# Editing a minibinder against a bacterial response regulator receiver protein

The target was a bacterial response regulator receiver protein, and the binder was a helical miniprotein of 65 residues.

Target sequence: MKTILFVEDEPTLQKTLSLALEQEGYTVKNALDGEIGLNLAKEIKPDLILLDLILPKMDGFEVLDELKKDDSTKSIPVIVLTNLESSQDIEKALVLGANTYLVKANYDLKEVIDKVKENIK

Starting binder sequence: HRMTAKESKREILDMLKNNPLSGDTKRIYTAAISAIENAGVSEEERRDAMLVLYKMAVRAVKKLQ

Co-folded model of the target and the binder:
């Protein structure tokens, strides 16, 4: 059983995608802000993290940076799922260690699930 | 007019039937519909989740063009 941590502050998208991922056989844990997301990542050590960069409290770039600095979490694959689509934001996330970057406005459900399967061990 | 959960579900199913989406895509959306219908959520939450799924299905169809 693989566990996904989904860090997203919009609850409808969080619920919809979580339900779909659960139907694919994953356990999904949810965090509504970056501070909770980082703490849960350290506590539960999920097999994959879906991370929005636009988050209250601790923004997603800070969460990503903290995840990749900590030996206990840096090996966890991170898929960024966000509406930020500038080349500068994408480059920054990849340099910080994101495995994949998906723009919310451009993906469909199958694409998200495929990227999860490709990255989760 | 804000679509009801039943209206959104119907539109998703019509798109799956009438477009050359993969069998895997059709399975994924059908499973997501069932999960939303069976979730222990309010009717407003169900409507909103089904609407998000509908918008994802629209994007899937647009990519066929």
């Amino acid at each position: 059983m693989k566990t996904i941590l989904f860090v997203e502050d919009e609850p409808t998208l969080q619920k919809t995608l979580s339900l779909a991922l659960e139907q694919e056989g994953y356990t999904v844990k949810n965090a509504l802000d970056g501070e909770i997301g980082l703490n849960l990542a350290k506590e539960i050590k999920p097999d994959l993290i879906l991370l929005d960069l636009i988050l209250p409290k601790m923004d997603g770039f800070e969460v990503l940076d903290e995840l990749k600095k900590d030996d206990s979490t840096k090996s966890i694959p991170v898929i960024v799922l966000t509406n930020l689509e500038s080349s500068q934001d994408i480059e920054k996330a990849l340099v910080l260690g994101a495995n994949t970057y998906l723009v919310k406005a451009n993906y469909d459900l199958k694409e998200v699930i495929d990227k999860v399967k490709e990255n989760i061990k | 007019h804000r679509m009801t959960a039943k209206e959104s579900k119907r539109e998703i199913l019509d798109m799956l039937k009438n477009n050359p989406l993969s069998g895997d895509t059709k399975r994924i959306y059908t499973a997501a519909i069932s999960a939303i219908e069976n979730a222990g959520v309010s009717e407003e939450e169900r409507r909103d989740a089904m609407l998000v799924l509908y918008k994802m299905a629209v994007r899937a169809v647009k990519k066929l063009q």

The site combined a helical stretch of the target, from Thr12 to Glu24, with the region from Lys104 to Lys117, which includes a loop at Tyr107 and Asp108. The binder met it mainly with helices 2 and 3.

All structures and outcomes here were computational predictions, untested by experiment. Each design was made from, and compared with, the best one so far, called the parent sequence. Edited residues were always the binder's, and the partners they touched were the target's.

## The two contact helices

The first design combined Ile28Val, Ala35Asp and Ala60Leu. Ile28 had packed against target Leu109, Lys110 and Ile113, Ala35 against Leu19 and Gln23, and Ala60 against Asp108. Predicted binding fell far behind that of the parent sequence. Val28 and Leu60 kept their partners, whereas Asp35 lost Gln23. A charge pressed against nonpolar Leu19 may have been costly, though no edit was isolated.

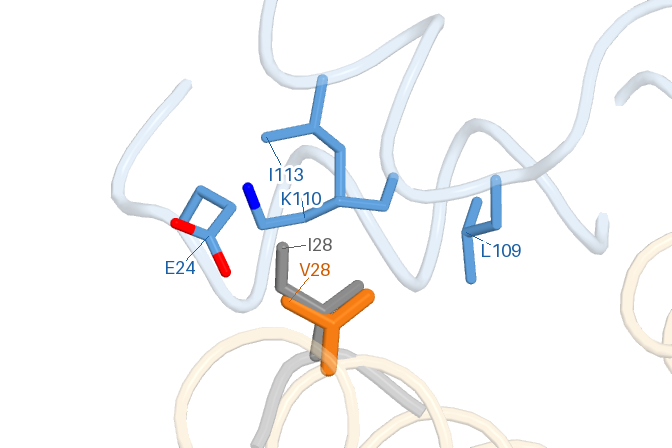
Ile28Val near target Leu109, Lys110 and Ile113, with the old side chain gray, the new one orange and target residues blue. Dashes in these pictures mark polar contacts in a single prediction; the text follows the consensus of the predictions, so the two can differ.

Arg27Gln, Leu53Ser and Lys63Asn came next. Arg27 had formed a salt bridge with target Glu24, and Leu53 had grazed Thr16 and Leu109. Lys63 had paired with Asp108 and Glu111 and hydrogen-bonded to the Asn106 backbone. Modelled engagement of the target waned sharply. No reliable bound arrangement emerged, perhaps because two charged anchors and a hydrophobic side chain disappeared together.

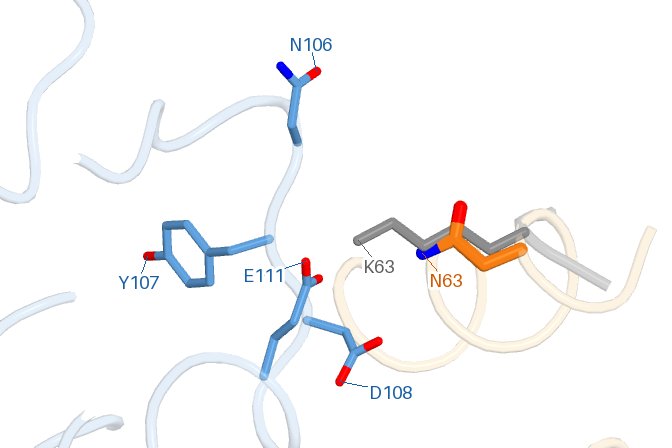
Lys63Asn beside target Asn106, Tyr107, Asp108 and Glu111.

Ala49Met changed a helix 3 residue whose backbone had hydrogen-bonded to target Thr16. The prediction suggested that it left affinity higher. Met49 packed against Lys15 and Leu19, and binder Glu45 gained a salt bridge to Lys15. The longer, flexible side chain probably covered nonpolar surface beyond alanine's reach. This design became the parent sequence.

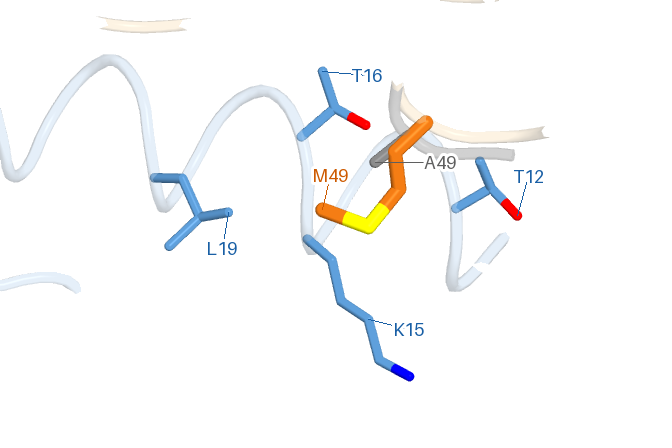
Ala49Met among target Thr12, Lys15, Thr16 and Leu19.

## Helix 3 and the edges of the site

Ala39Leu, Arg59Trp and Lys63Arg were made together. Ala39, in a loop, had brushed target Leu19. Arg59 had hydrogen-bonded to the Ala105 and Tyr107 backbones, and Lys63 had held Asn106, Asp108 and Glu111. After these edits, the binder was expected to bind more loosely. Leu39 packed on Leu19 and Trp59 lay along Asn106 to Asp108, but Arg63 kept only Glu111. The added packing may not have repaid the thinner polar network.

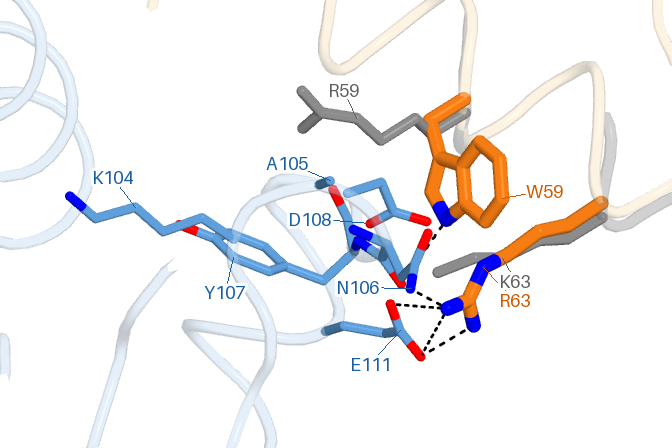
Arg59Trp and Lys63Arg beside target Lys104 to Asp108 and Glu111.

Another design carried Ser34Asp, Val52Leu and Met56Leu. Ser34 had lacked a steady partner, Val52 had rested on target Thr16, and Met56 on Leu17, Tyr107 and Leu109. Computed binding resembled that of the parent sequence, which was retained. Asp34 stayed out of contact, Leu52 added Thr12 and Leu13, and Leu56 made only glancing contacts. The packing changes may have been too modest to matter.

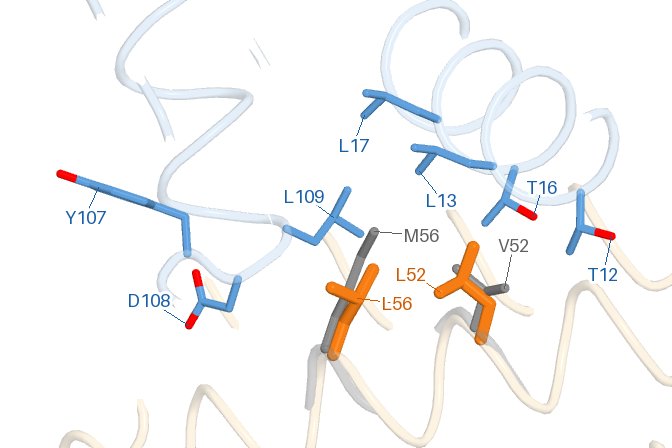
Val52Leu and Met56Leu near target Thr12, Leu13, Thr16, Leu17 and Tyr107 to Leu109.

Ala39Ser altered the loop residue that had brushed target Leu19. Predicted engagement persisted essentially unchanged. Serine's contact was equally faint, so the added hydroxyl presumably had little to gain or disturb.

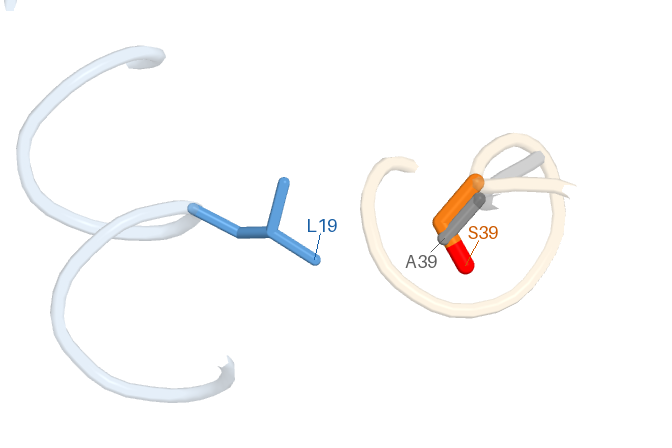
Ala39Ser near target Leu19.

Ala31Gln, Met56Lys and Lys63Arg followed. Ala31 had touched target Gln23, Met56 had covered Leu17, Tyr107 and Leu109, and Lys63 had held Asn106, Asp108 and Glu111. The modelled affinity came out far lower. Gln31 kept its partner, and Arg63 kept both salt bridges but lost Asn106. Lys56 left both leucines and hydrogen-bonded to the Lys104 and Tyr107 backbones. Putting a charge in this hydrophobic patch was a plausible cause, although it was not tested alone.

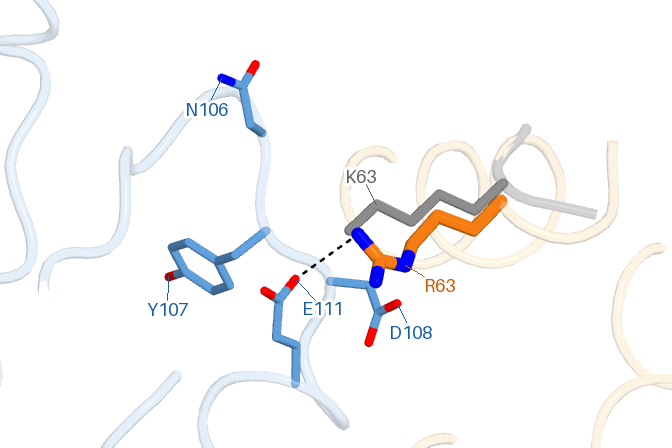
Lys63Arg beside target Asn106, Tyr107, Asp108 and Glu111.

Ala31Asn replaced the alanine resting on target Gln23. After this edit, the binder was predicted to bind about as before. Asn31 packed on the same residue without adding a hydrogen bond, suggesting a tolerant position.

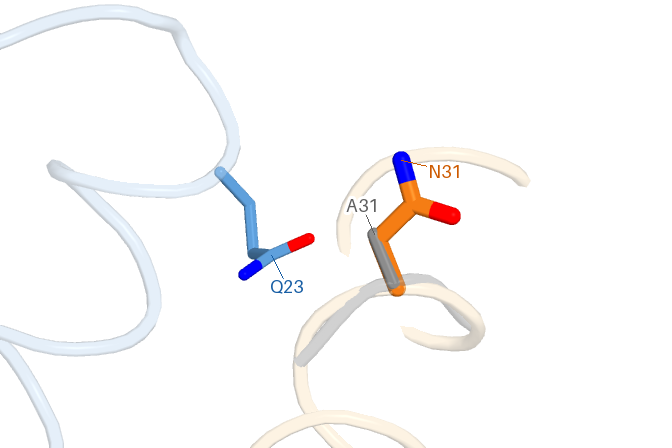
Ala31Asn beside target Gln23.

Asp48Ser removed a charge that had only skimmed target Thr12. Expected binding stayed close to that of the parent sequence. Ser48 also skimmed Thr12, so the carboxylate had apparently contributed little.

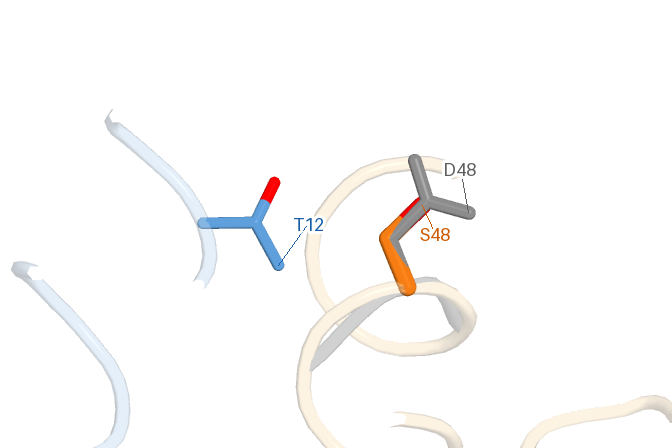
Asp48Ser near target Thr12.

Met56Leu was then tried alone, at the residue covering target Leu17, Tyr107 and Leu109. Computed engagement remained about level. Leu56 packed on Tyr107 and Asp108 instead, and was apparently an adequate nonpolar substitute despite its shorter reach. The parent sequence still carried only Ala49Met.

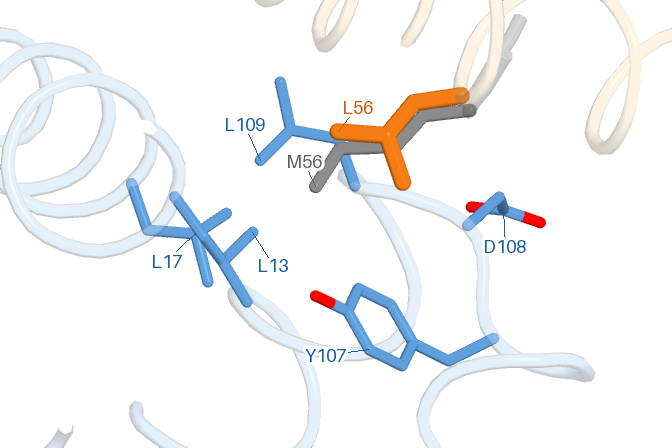
Met56Leu among target Leu13, Leu17 and Tyr107 to Leu109.

## Around the target loop and Leu109

Tyr29Lys, Arg59Tyr and Lys63His were combined. Tyr29 had packed on target Leu109 and hydrogen-bonded to its backbone, while Arg59 and Lys63 had bonded to the loop and its neighbors. The prediction put affinity much lower. The binder found no dependable placement, possibly because several polar attachments and the ring covering Leu109 were lost at once.

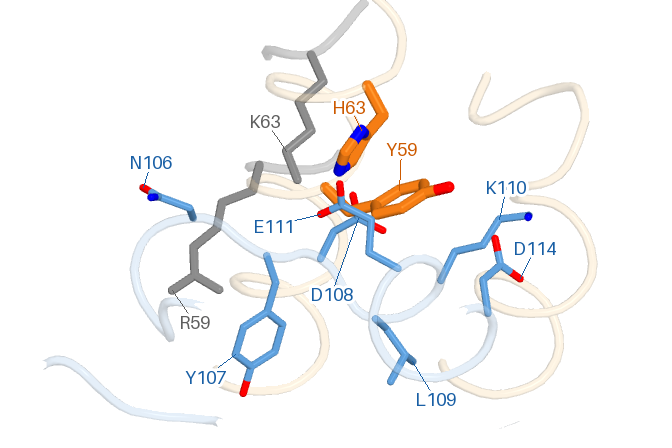
Arg59Tyr and Lys63His, overlaid on the parent sequence's pose, near target Asn106 to Glu111 and Asp114.

The next design joined Ile28Val, Met50Phe and Met56Trp. Ile28 had contacted target Leu109, Lys110 and Ile113, Met50 had lacked a stable partner, and Met56 had touched Leu17, Tyr107 and Leu109. After these edits, the binder was predicted to bind more tightly. Val28 kept the same partners and Phe50 gained none, while Trp56 spanned Leu13, Thr16, Leu17, Asp108 and Leu109.

Elsewhere, binder Asp24 gained a salt bridge to Lys110, Thr25 packed on that lysine, and Tyr29 hydrogen-bonded to Asp108, which lost its salt bridge with binder Lys63. The broad indole ring bridging both halves of the site was a likely contributor, though not isolated. All three edits entered the parent sequence.

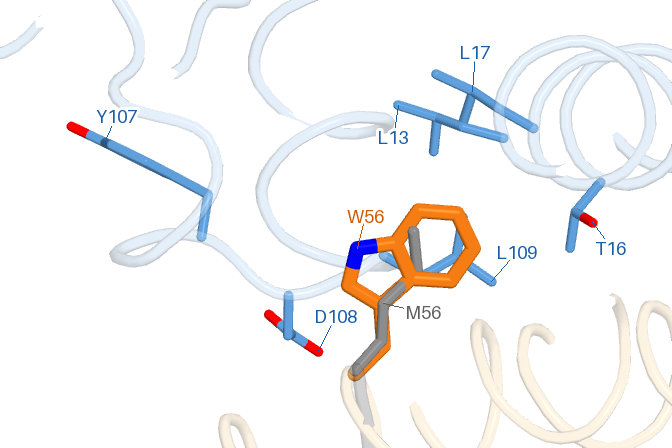
Met56Trp among target Leu13, Thr16, Leu17 and Tyr107 to Leu109.

Tyr29Asn, Ala31His and Val52Ser came next. Tyr29 had bonded to target Asp108 and Leu109, Ala31 had touched Gln23, and Val52 had packed on Thr16. Modelled binding trailed that of the parent sequence by a wide margin. His31 kept Gln23, but Asn29 and Ser52 scarcely reached the target, and binder Trp56 shifted from Thr16 and Leu17 to Tyr107 and Val112. The smaller polar residues may have left the central packing unsupported.

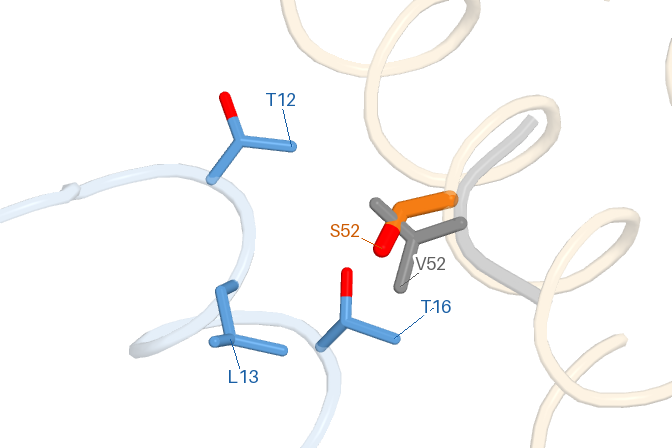
Val52Ser near target Thr12, Leu13 and Thr16.

Ala31Leu, Ala39Val and Arg59Leu were introduced together. The alanines had touched target Gln23 and, faintly, Leu19, while Arg59 had hydrogen-bonded to the Lys104, Ala105 and Tyr107 backbones. Predicted engagement held roughly steady. Leu31 kept Gln23, Val39 packed on Leu19, and Leu59 lay along Asn106 to Asp108. Arginine's hydrogen bonds thus seemed dispensable here, perhaps offset by nonpolar contact. These edits were not kept.

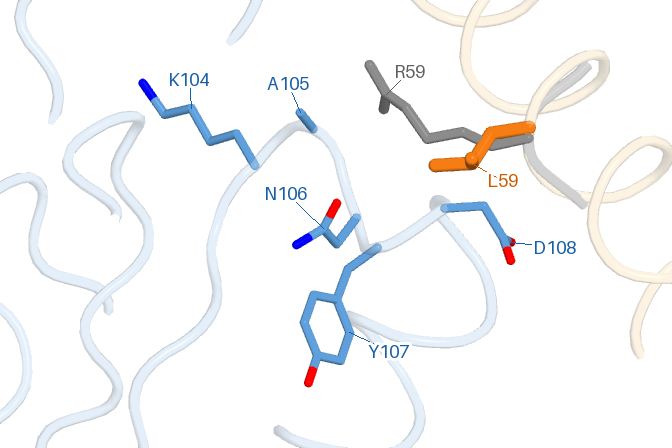
Arg59Leu beside target Lys104 to Asp108.

## Helix 2 and its surroundings

Asp24Glu, Val28Ile and Ala31Leu formed another design. Binder Asp24 had paired with target Lys110 while lying near the like-charged Asp114. Val28 had packed on Leu109, Lys110 and Ile113, and Ala31 on Gln23. The computed affinity seemed to stay where it was, and the parent sequence stood. Ile28 and Leu31 kept their partners. Binder Glu24 paired with Lys117 but approached the target's own Glu24, probably an even electrostatic trade.

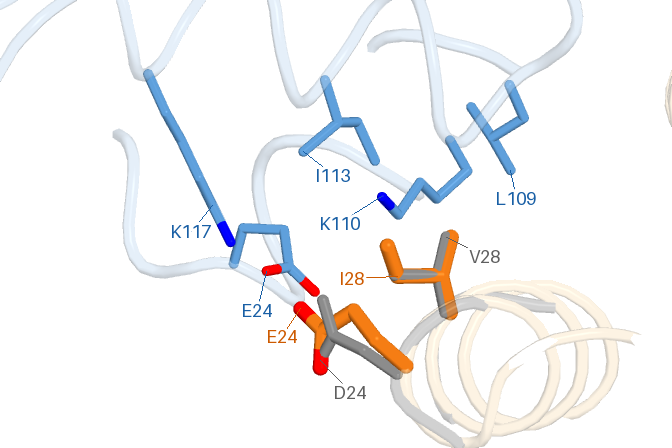
Val28Ile and Asp24Glu near target Glu24, Leu109, Lys110, Ile113 and Lys117.

Ala32Leu, Ile36Asn and Met49Arg followed. Ala32 had grazed target Ala20 and Leu109, Ile36 had grazed Thr16 and Leu19, and Met49 had covered Lys15, Thr16 and Leu19. After these edits, the binder was expected to bind far more loosely. Leu32 pressed on Leu19 and Ala20, Asn36 lost contact, and Arg49 touched only Thr12 and Lys15. Binder Asp24 and Arg27 lost their salt bridges. Crowding may have displaced helix 2, and arginine probably suited the positive Lys15 poorly.

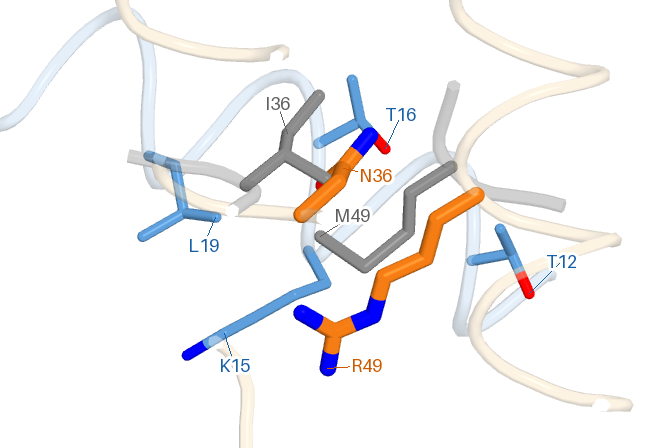
Met49Arg and Ile36Asn near target Thr12, Lys15, Thr16 and Leu19.

Val28Pro changed the helix 2 residue packed on target Leu109, Lys110 and Ile113. Predicted binding fell below that of the parent sequence. Pro28 kept all three partners, but binder Asp24 lost Lys110. Proline cannot donate a helical backbone hydrogen bond, so it probably distorted the preceding turn.

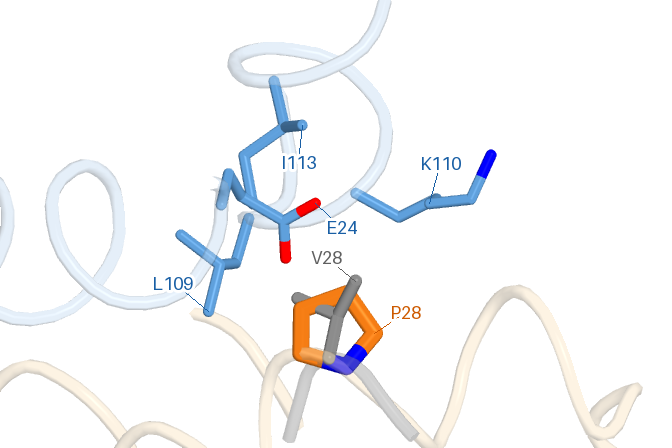
Val28Pro near target Glu24, Leu109, Lys110 and Ile113.

## What the target favored

The best design carried Ile28Val, Ala49Met, Met50Phe and Met56Trp. It was predicted to bind far better than the starting binder, with a confidently modelled interface.

Final binder sequence: HRMTAKESKREILDMLKNNPLSGDTKRVYTAAISAIENAGVSEEERRDMFLVLYKWAVRAVKKLQ

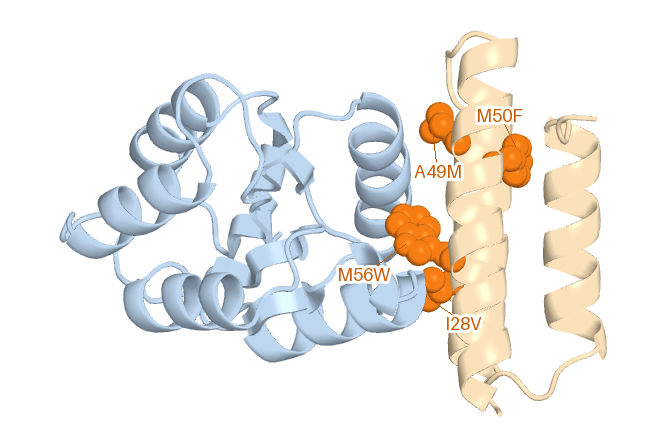
The final complex, with the target pale blue, the binder pale orange and side chains that differ from the start as orange spheres.

The predictions favored a hydrophobic center. It consisted of methionine at binder position 49 over target Lys15 and Leu19, tryptophan at 56 between Leu13, Leu17 and Leu109, valine or isoleucine at 28, and valine or leucine at 52. Tyr29 supplied both packing and hydrogen bonds at Asp108 and Leu109. Of these choices, only Met49 showed a gain in isolation.

Around that center, the models favored complementary charges, with binder Asp24, Arg27, Glu45 and Lys63 facing target Lys110, Glu24, Lys15 and Glu111, respectively. Every design that replaced Tyr29 or Lys63 fared worse, though always with other edits present. Binder positions 31, 34, 39 and 48 tolerated substitution, and 59 accepted leucine.

The predictions argued against proline at 28 and, less directly, against charges at 35, 49 or 56, added bulk at 32, and small polar replacements for the hydrophobic residues at 36, 52 and 53.